Side-chain swaps in a nanobody against NATD1

The starting design is a nanobody (VHH) that sits against a helix, a strand and neighboring loops of protein NATD1 from Drosophilinae. All structures and outcomes here are computed, and none comes from an assay.

Target sequence: MNYALGLGEERSYGTHIVIRHTRDRFYTDINEIRAELQYTIRDGVMTIRSTNVPKELGGHGIGKLLAKAALDYALLNGQFIVIKCRFVQYYIDKYEPQYAEYILK

Starting nanobody: QVQLVESGGGLVQAGGSLRLSCAASGSTFIPLKMGWYRQAPGKQRELVAAINQGGNTVYADSVKGRFTISRDNAKNTVYLQMNSLKPGDTAVYYCNLLALLGGRLVSYWGQGTQVTVSS

Modelled complex:
């Protein structure tokens, strides 16, 4: 499955990383360890609240995958975006500056 | 291909009003968001106001209560009513469309329209 299109949809990254999402988070479970990004949506505004990648899953780009999945989902669903998460703001600034124009202050 | 046609800019005295229009036309697309950005000389482009498919709106703090964004879905047109204009509102105003076209996110920009507010 190569696309994240709706609630409950998933996306595979390589042979081992699958990003899923629910109404309030994007996540992946690897060896029973969860990395996740939490968000809320209200009045057409998606607020990205936190990204938590346990040390055991660090160094593999999982945080970047979670951030990209959340940002793309928000844009595909016409949501305005507020960033309350330092990691996602860093990700945009360093790797994906094209998202910056769609981020509310 | 989608084209954006902006209109309504000009010179106005402080305290006056202007109404900007931006019409999107061309190939079939799904408009996800439309909005107005502005850029003054020596400054970075900033969001002024935007409206999404659901009718939700957002405004820059500096224009709240003075500017109103609205749309006409039948015409794929977005409007910016600018009241109580101040010299600090002087800028080139750009229309932006974020659209889904053939399954891809595409961002379109207008050529810009100058708004000049004299004191």
């Amino acid at each position: 499955m190569n696309y994240a299109l709706g609630l409950g949809e998933e996306r595979s990254y390589g042979t081992h990383i699958v990003i899923r999402h629910t109404r309030d988070r994007f996540y992946t479970d690897i060896n029973e360890i969860r990395a996740e990004l939490q968000y809320t949506i209200r009045d057409g505004v998606m607020t990205i609240r936190s990204t938590n990648v346990p040390k055991e899953l660090g160094g593999h780009g999982i945080g970047k995958l979670l951030a990209k999945a959340a940002l793309d989902y928000a844009l595909l669903n016409g949501q305005f975006i507020v960033i309350k998460c330092r990691f996602v703001q860093y990700y945009i600034d360093k790797y994906e500056p094209q998202y910056a124009e769609y981020i509310l202050k | 291909q989608v084209q954006l046609v902006e209109s309504g800019g000009g010179l106005v005295q402080a305290g006056g009003s202007l109404r900007l229009s931006c019409a999107a036309s061309g190939s079939t697309f799904i408009p996800l968001k439309m909005g107005w950005y502005r850029q003054a000389p020596g400054k970075q482009r900033e969001l002024v106001a935007a409206i999404n498919q659901g009718g939700n709106t957002v405004y820059a703090d500096s224009v709240k209560g003075r500017f109103t964004i609205s749309r006409d879905n039948a015409k794929n047109t977005v409007y910016l009513q600018m009241n109580s204009l101040k010299p600090g509102d002087t800028a080139v105003y750009y229309c932006n469309l974020l659209a889904l076209l053939g399954g891809r996110l595409v961002s379109y920009w207008g050529q810009g329209t100058q708004v000049t507010v004299s004191s």

Numbering is sequential along each chain, with no antibody scheme. The binder's Leu32 (CDR1), Leu98 and Leu105 (CDR3) cover the target's helical Leu75 and Leu76, while its Lys33 (CDR1), Ala50, Asn52 and Val58 (CDR2) surround the target's strand residue Phe80. Binder Ser107 hydrogen-bonds to target Tyr102, and framework residues Tyr37 and Trp109 meet target Glu101. Each mutant is compared with the parent sequence, meaning the best design so far.

1. It would seem that Leu105Ile leaves predicted affinity about where it was. This CDR3 side chain moves from the target's Leu75 and Leu76 to its Gln98 and Tyr99 as the nanobody shifts. Binder Lys33 also trades target Gly78 and Gln79 for Glu101 and Tyr102. Gains and losses may cancel, and the parent sequence stays.

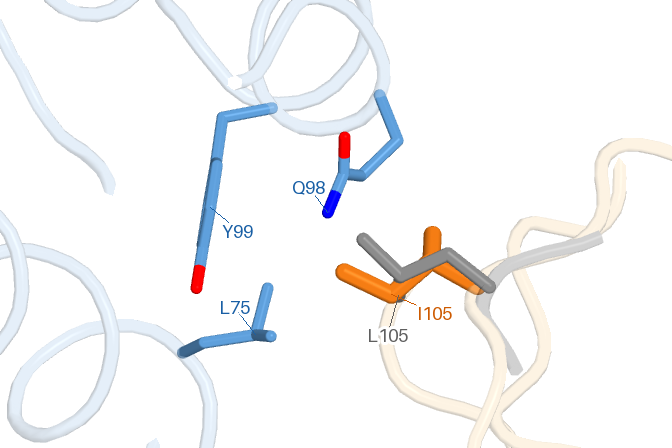
Leu105Ile near target Leu75, Gln98 and Tyr99, with the old binder laid onto the new pose, the old side chain gray, the new one orange and target residues blue. Here and below, any dashes link polar atoms that lie close in one sampled model; the description keeps to bonds found in a majority of the models.

2. The Ser107Asp mutant loses a great deal of predicted affinity. Serine in CDR3 hydrogen-bonds to target Tyr102, but with aspartate the nanobody has no reliable placement. Aspartate can also accept a hydrogen bond, so the old contact does not explain the loss.

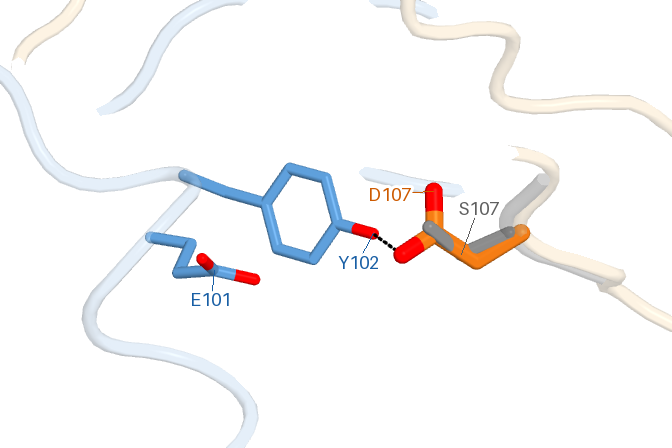
Ser107Asp with target Glu101 and Tyr102.

3. Carrying Pro31Leu, Gly102Arg and Ser107His, the binder is expected to attach far less firmly. Its Pro31 (CDR1) and Gly102 (CDR3) have no lasting target contact, though proline and glycine often shape loops. Histidine replaces the serine bonded to target Tyr102. The binding mode becomes uncertain, and no single swap can be blamed.

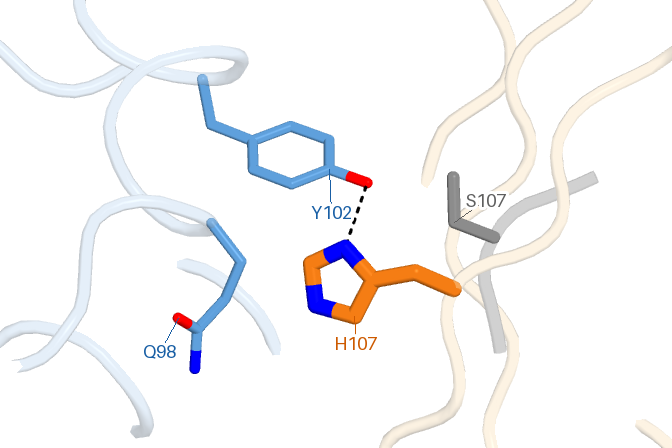
Ser107His with target Gln98 and Tyr102.

4. When Thr57Tyr, Leu100Arg and Ser107Thr are modeled together, the complex is strongly destabilized. Binder Thr57 (CDR2) and Leu100 (CDR3) only graze target Phe80 and Leu76, respectively. Threonine keeps a hydroxyl at 107, yet no dependable arrangement emerges. Added bulk or charge near those nonpolar residues may contribute.

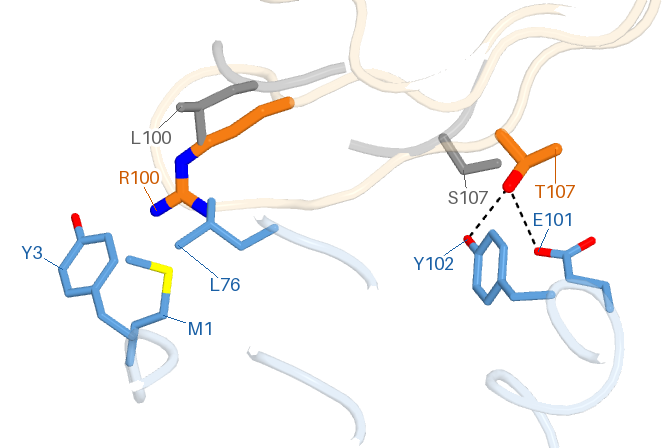
Ser107Thr and Leu100Arg with target Met1, Tyr3, Leu76, Glu101 and Tyr102.

5. Consider Asn96Ala, Leu105Trp and Ser107Leu, which together worsen predicted binding sharply. These CDR3 swaps remove polar groups near target Tyr102 and put a large ring where leucine meets target Leu75 and Leu76. Either change could explain why the mutant finds no convincing fit.

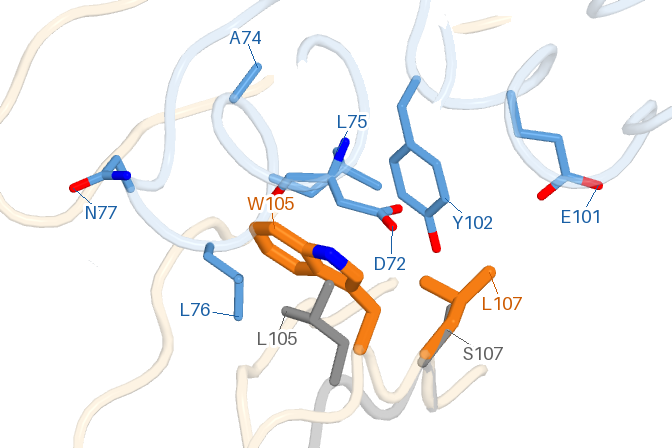
Leu105Trp and Ser107Leu laid onto the earlier design's pose, with target Asp72, Ala74 through Asn77, Glu101 and Tyr102.

6. Predicted binding after Leu98Tyr is worse than that of the parent sequence. The CDR3 leucine lies against both Leu75 and Tyr102 of the target. A longer, rigid ring with a hydroxyl may suit that nonpolar space poorly, although the mutant's placement is too uncertain to show it.

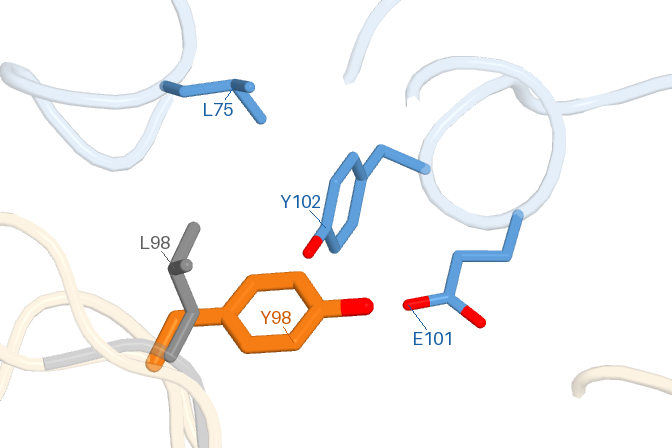
Leu98Tyr with target Leu75, Glu101 and Tyr102.

7. It would seem that Ala50Trp, Ile51Trp and Val58Ile leave predicted affinity much lower. In the parent sequence, CDR2's Ala50 and Val58 rest on target Phe80, and Ile51 brushes it. The mutant has no clear docking position. Crowding by the tryptophans is plausible, but the swaps are not tested apart.

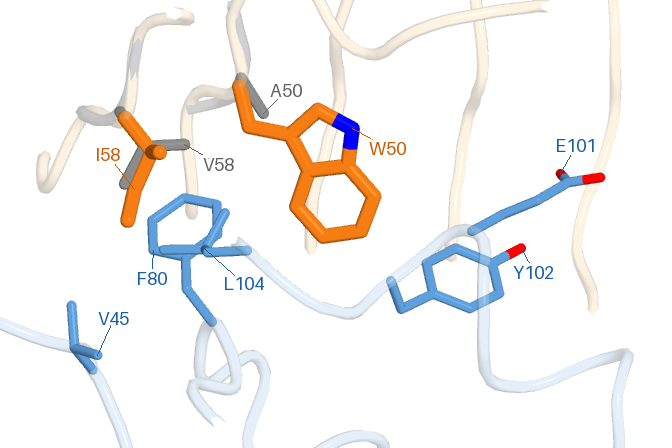
Val58Ile and Ala50Trp laid onto the earlier design's pose, with target Val45, Phe80, Glu101, Tyr102 and Leu104.

8. The Asn96Ile mutant suffers a large loss of predicted affinity. Asparagine at the base of CDR3 makes only slight contact with target Tyr102, yet isoleucine leaves the complex ill defined. The amide may matter more than that contact suggests, perhaps by supporting the loop.

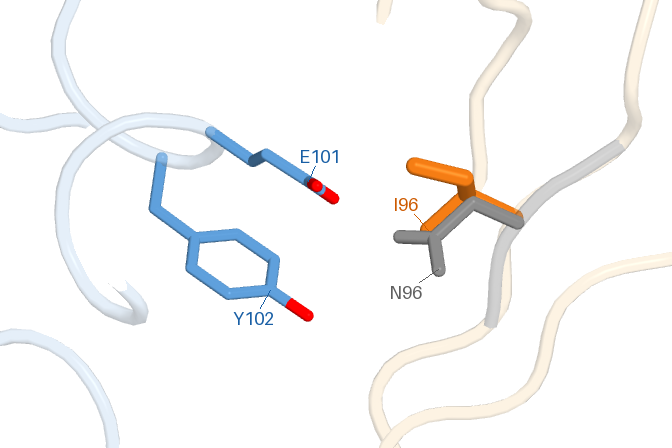
Asn96Ile laid onto the earlier design's pose, with target Glu101 and Tyr102.

9. Carrying Leu32Phe, the binder is predicted to hold the target much less firmly. The CDR1 leucine leans on target Leu76, whereas the mutant finds no trustworthy position. Both side chains are hydrophobic, so the ring's size or shape is the likelier problem.

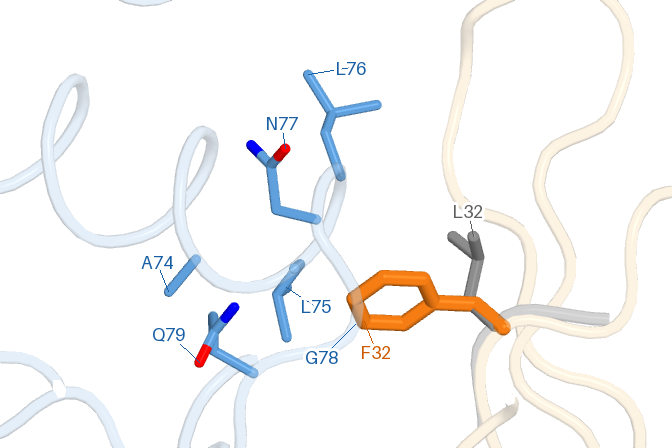
Leu32Phe laid onto the earlier design's pose, with target Ala74 through Gln79.

10. When Lys33Ile, Gln53Asn and Ser107Asp are modeled together, the complex is greatly stabilized, and this mutant becomes the parent sequence. Binder Ile33 keeps the contact with target Phe80 but loses lysine's contact with Gly78 and backbone bond to Gln79. An uncharged, branched side chain plausibly suits that ring. Binder Asn53 skims target Asn77, where glutamine had no steady partner. Binder Asp107 and Asn96 now both hydrogen-bond to target Tyr102 and press against it, while binder Asn56 loses its bond to the target's Asp43 backbone. Ser107Asp alone fares badly, so its effect evidently depends on its companions, and no swap earns sole credit.

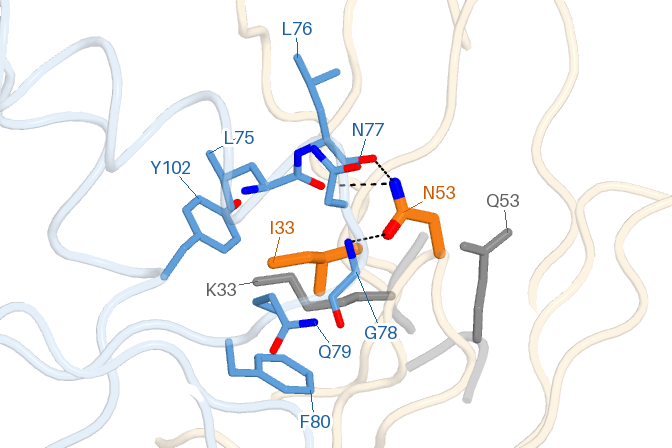
Lys33Ile and Gln53Asn with target Leu75 through Phe80 and Tyr102.

11. Consider Val58Ile, Asn96Met and Leu98Asn, which together weaken predicted binding severely. The nanobody docks differently. Its Ile58 keeps target Phe80 but exchanges Leu104 for Gly44, and its Met96 loses Tyr102. Binder Asn98 bonds to the target's Ile103 backbone, giving up Leu75 and Tyr102. Losing those contacts around the tyrosine probably contributes.

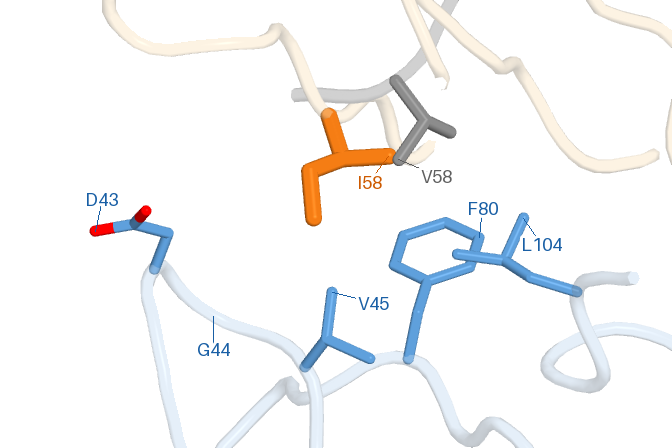
Val58Ile with target Asp43, Gly44, Val45, Phe80 and Leu104.

12. Predicted binding after Asn96Asp is far worse than that of the parent sequence. Aspartate retains the hydrogen bond to target Tyr102 but no longer fits closely against it. Another negative charge near binder Asp107 and target Glu101 may be costly. Together with Asn96Ile, this suggests the position needs a neutral amide.

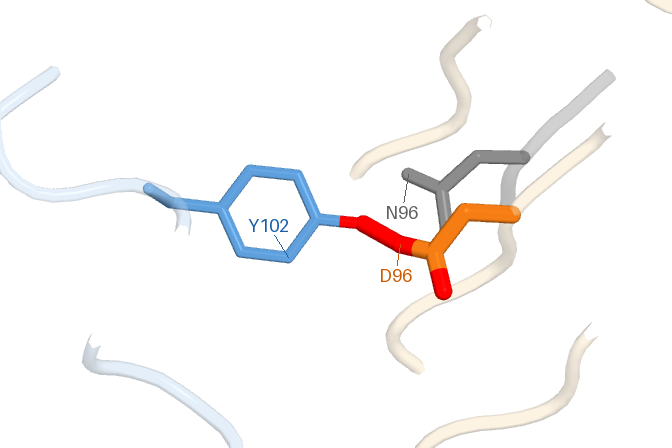
Asn96Asp with target Tyr102.

13. It would seem that Asn52Ile, Asn56Ser and Leu97Asn leave predicted affinity far lower. In CDR2, Ile52 touches target Gly44 and Phe80 but cannot make asparagine's hydrogen bond to the Gly78 backbone, and the shorter Ser56 loses Gly44. CDR3's Asn97 drops a faint contact with target Tyr102. The nanobody shifts, loosening its Val58 from Phe80 and its Asn96 from Tyr102, so the damage may be spread out.

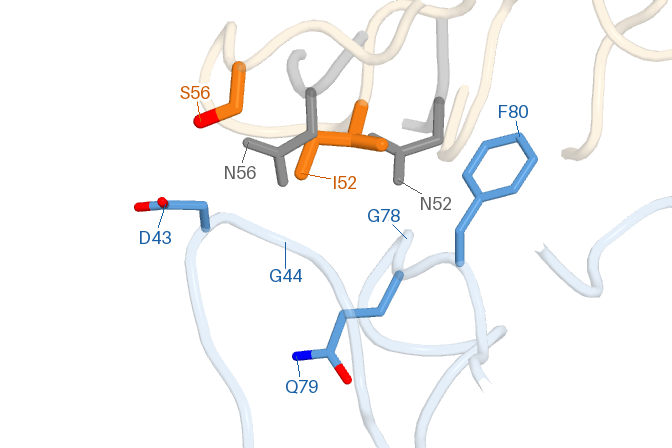
Asn52Ile and Asn56Ser with target Asp43, Gly44, Gly78, Gln79 and Phe80.

14. The Val58Thr mutant gives up much of its predicted affinity. Threonine still reaches target Phe80 and Leu104, though the nanobody moves. Its shape resembles valine's, so the likely cost is a hydroxyl placed against nonpolar side chains.

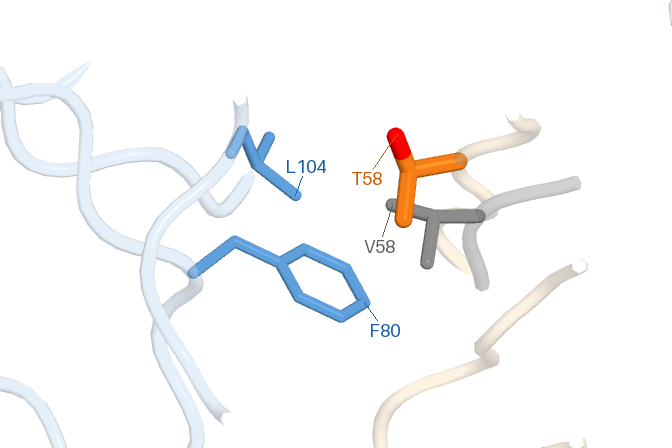
Val58Thr with target Phe80 and Leu104.

15. Carrying Asn52Thr, Asn53Gly and Leu105Gln, the binder is expected to attach much more weakly. The swaps remove the amide bonded to target Gly78, the side chain skimming Asn77 and the leucine against Leu75. With no credible arrangement for the mutant, their effects cannot be separated.

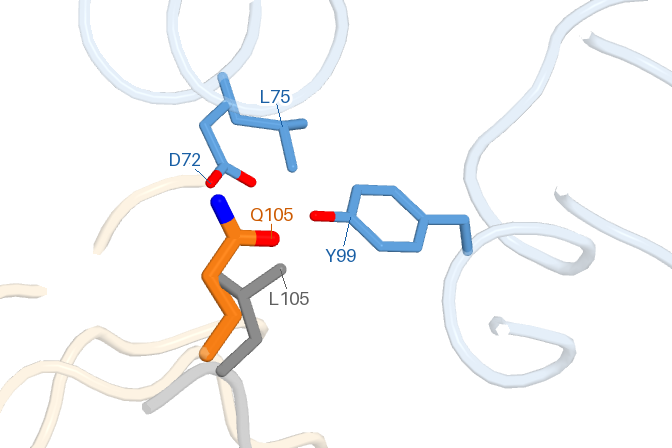
Leu105Gln laid onto the earlier design's pose, with target Asp72, Leu75 and Tyr99.

16. When Asn52Tyr, Leu98Gly and Leu100Val are modeled together, the complex is heavily destabilized. A bulky ring replaces the amide beside target Gly78 and Phe80, glycine removes the side chain spanning Leu75 and Tyr102, and valine shortens a marginal neighbor of Leu76. The docking is unresolved, but the first two swaps look the more disruptive.

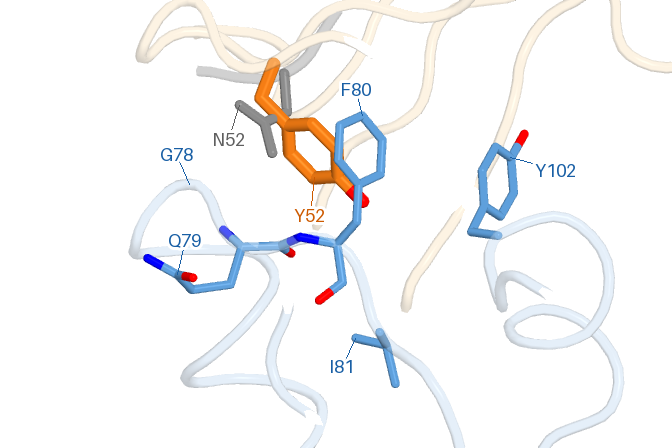
Asn52Tyr laid onto the earlier design's pose, with target Gly78 through Ile81 and Tyr102.

17. Consider Leu100Gly, which improves predicted binding and is carried forward. Leucine only grazes target Leu76, and glycine makes no lasting contact, but binder Leu105 now also reaches target Asp72. The gain is presumably indirect, with a smaller, more flexible residue letting CDR3 settle against the helix.

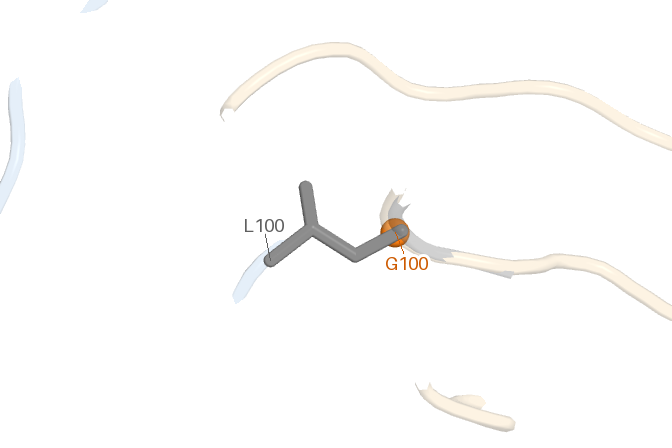
Leu100Gly, with the old binder laid onto the new pose and no target residue close enough to draw.

The best design overall carries Lys33Ile, Gln53Asn, Leu100Gly and Ser107Asp. It is predicted to bind far better than the starting nanobody, and its interface is modeled with confidence.

Final nanobody: QVQLVESGGGLVQAGGSLRLSCAASGSTFIPLIMGWYRQAPGKQRELVAAINNGGNTVYADSVKGRFTISRDNAKNTVYLQMNSLKPGDTAVYYCNLLAGLGGRLVDYWGQGTQVTVSS

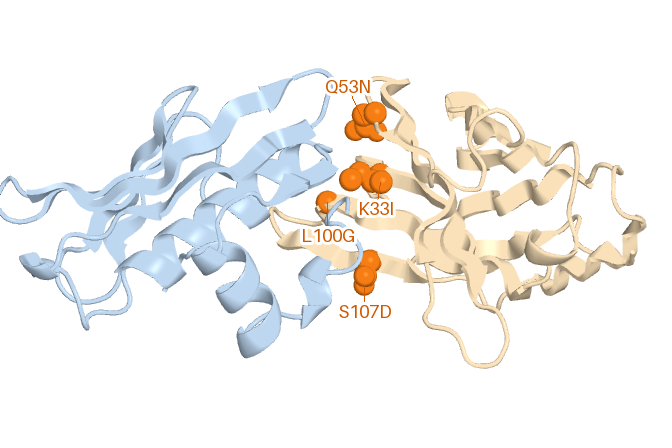
The whole final complex, with the target pale blue, the binder pale orange and the side chains that differ from the start as orange spheres.

The predictions favor modest-sized nonpolar side chains over the target's hydrophobic patch: binder Leu32, Leu98 and Leu105 on Leu75 and Leu76, and binder Ile33, Ala50 and Val58 on Phe80, with Val58 also reaching Leu104. Around this patch they favor specific polar partners. Binder Asn52 and Asn56 bond to the target's Gly78 and Asp43 backbones, and binder Asn96 and Asp107 hold Tyr102. The framework engages target Glu101 through Tyr37, Trp109 and a salt bridge from Arg45. Glycine is preferred to leucine at binder position 100.

The predictions disfavor aromatic rings at binder positions 32 and 98, a hydroxyl at 58, and isoleucine or aspartate at 96. They favor Asp107 only in company with Ile33 and Asn53, so those swaps are best kept together.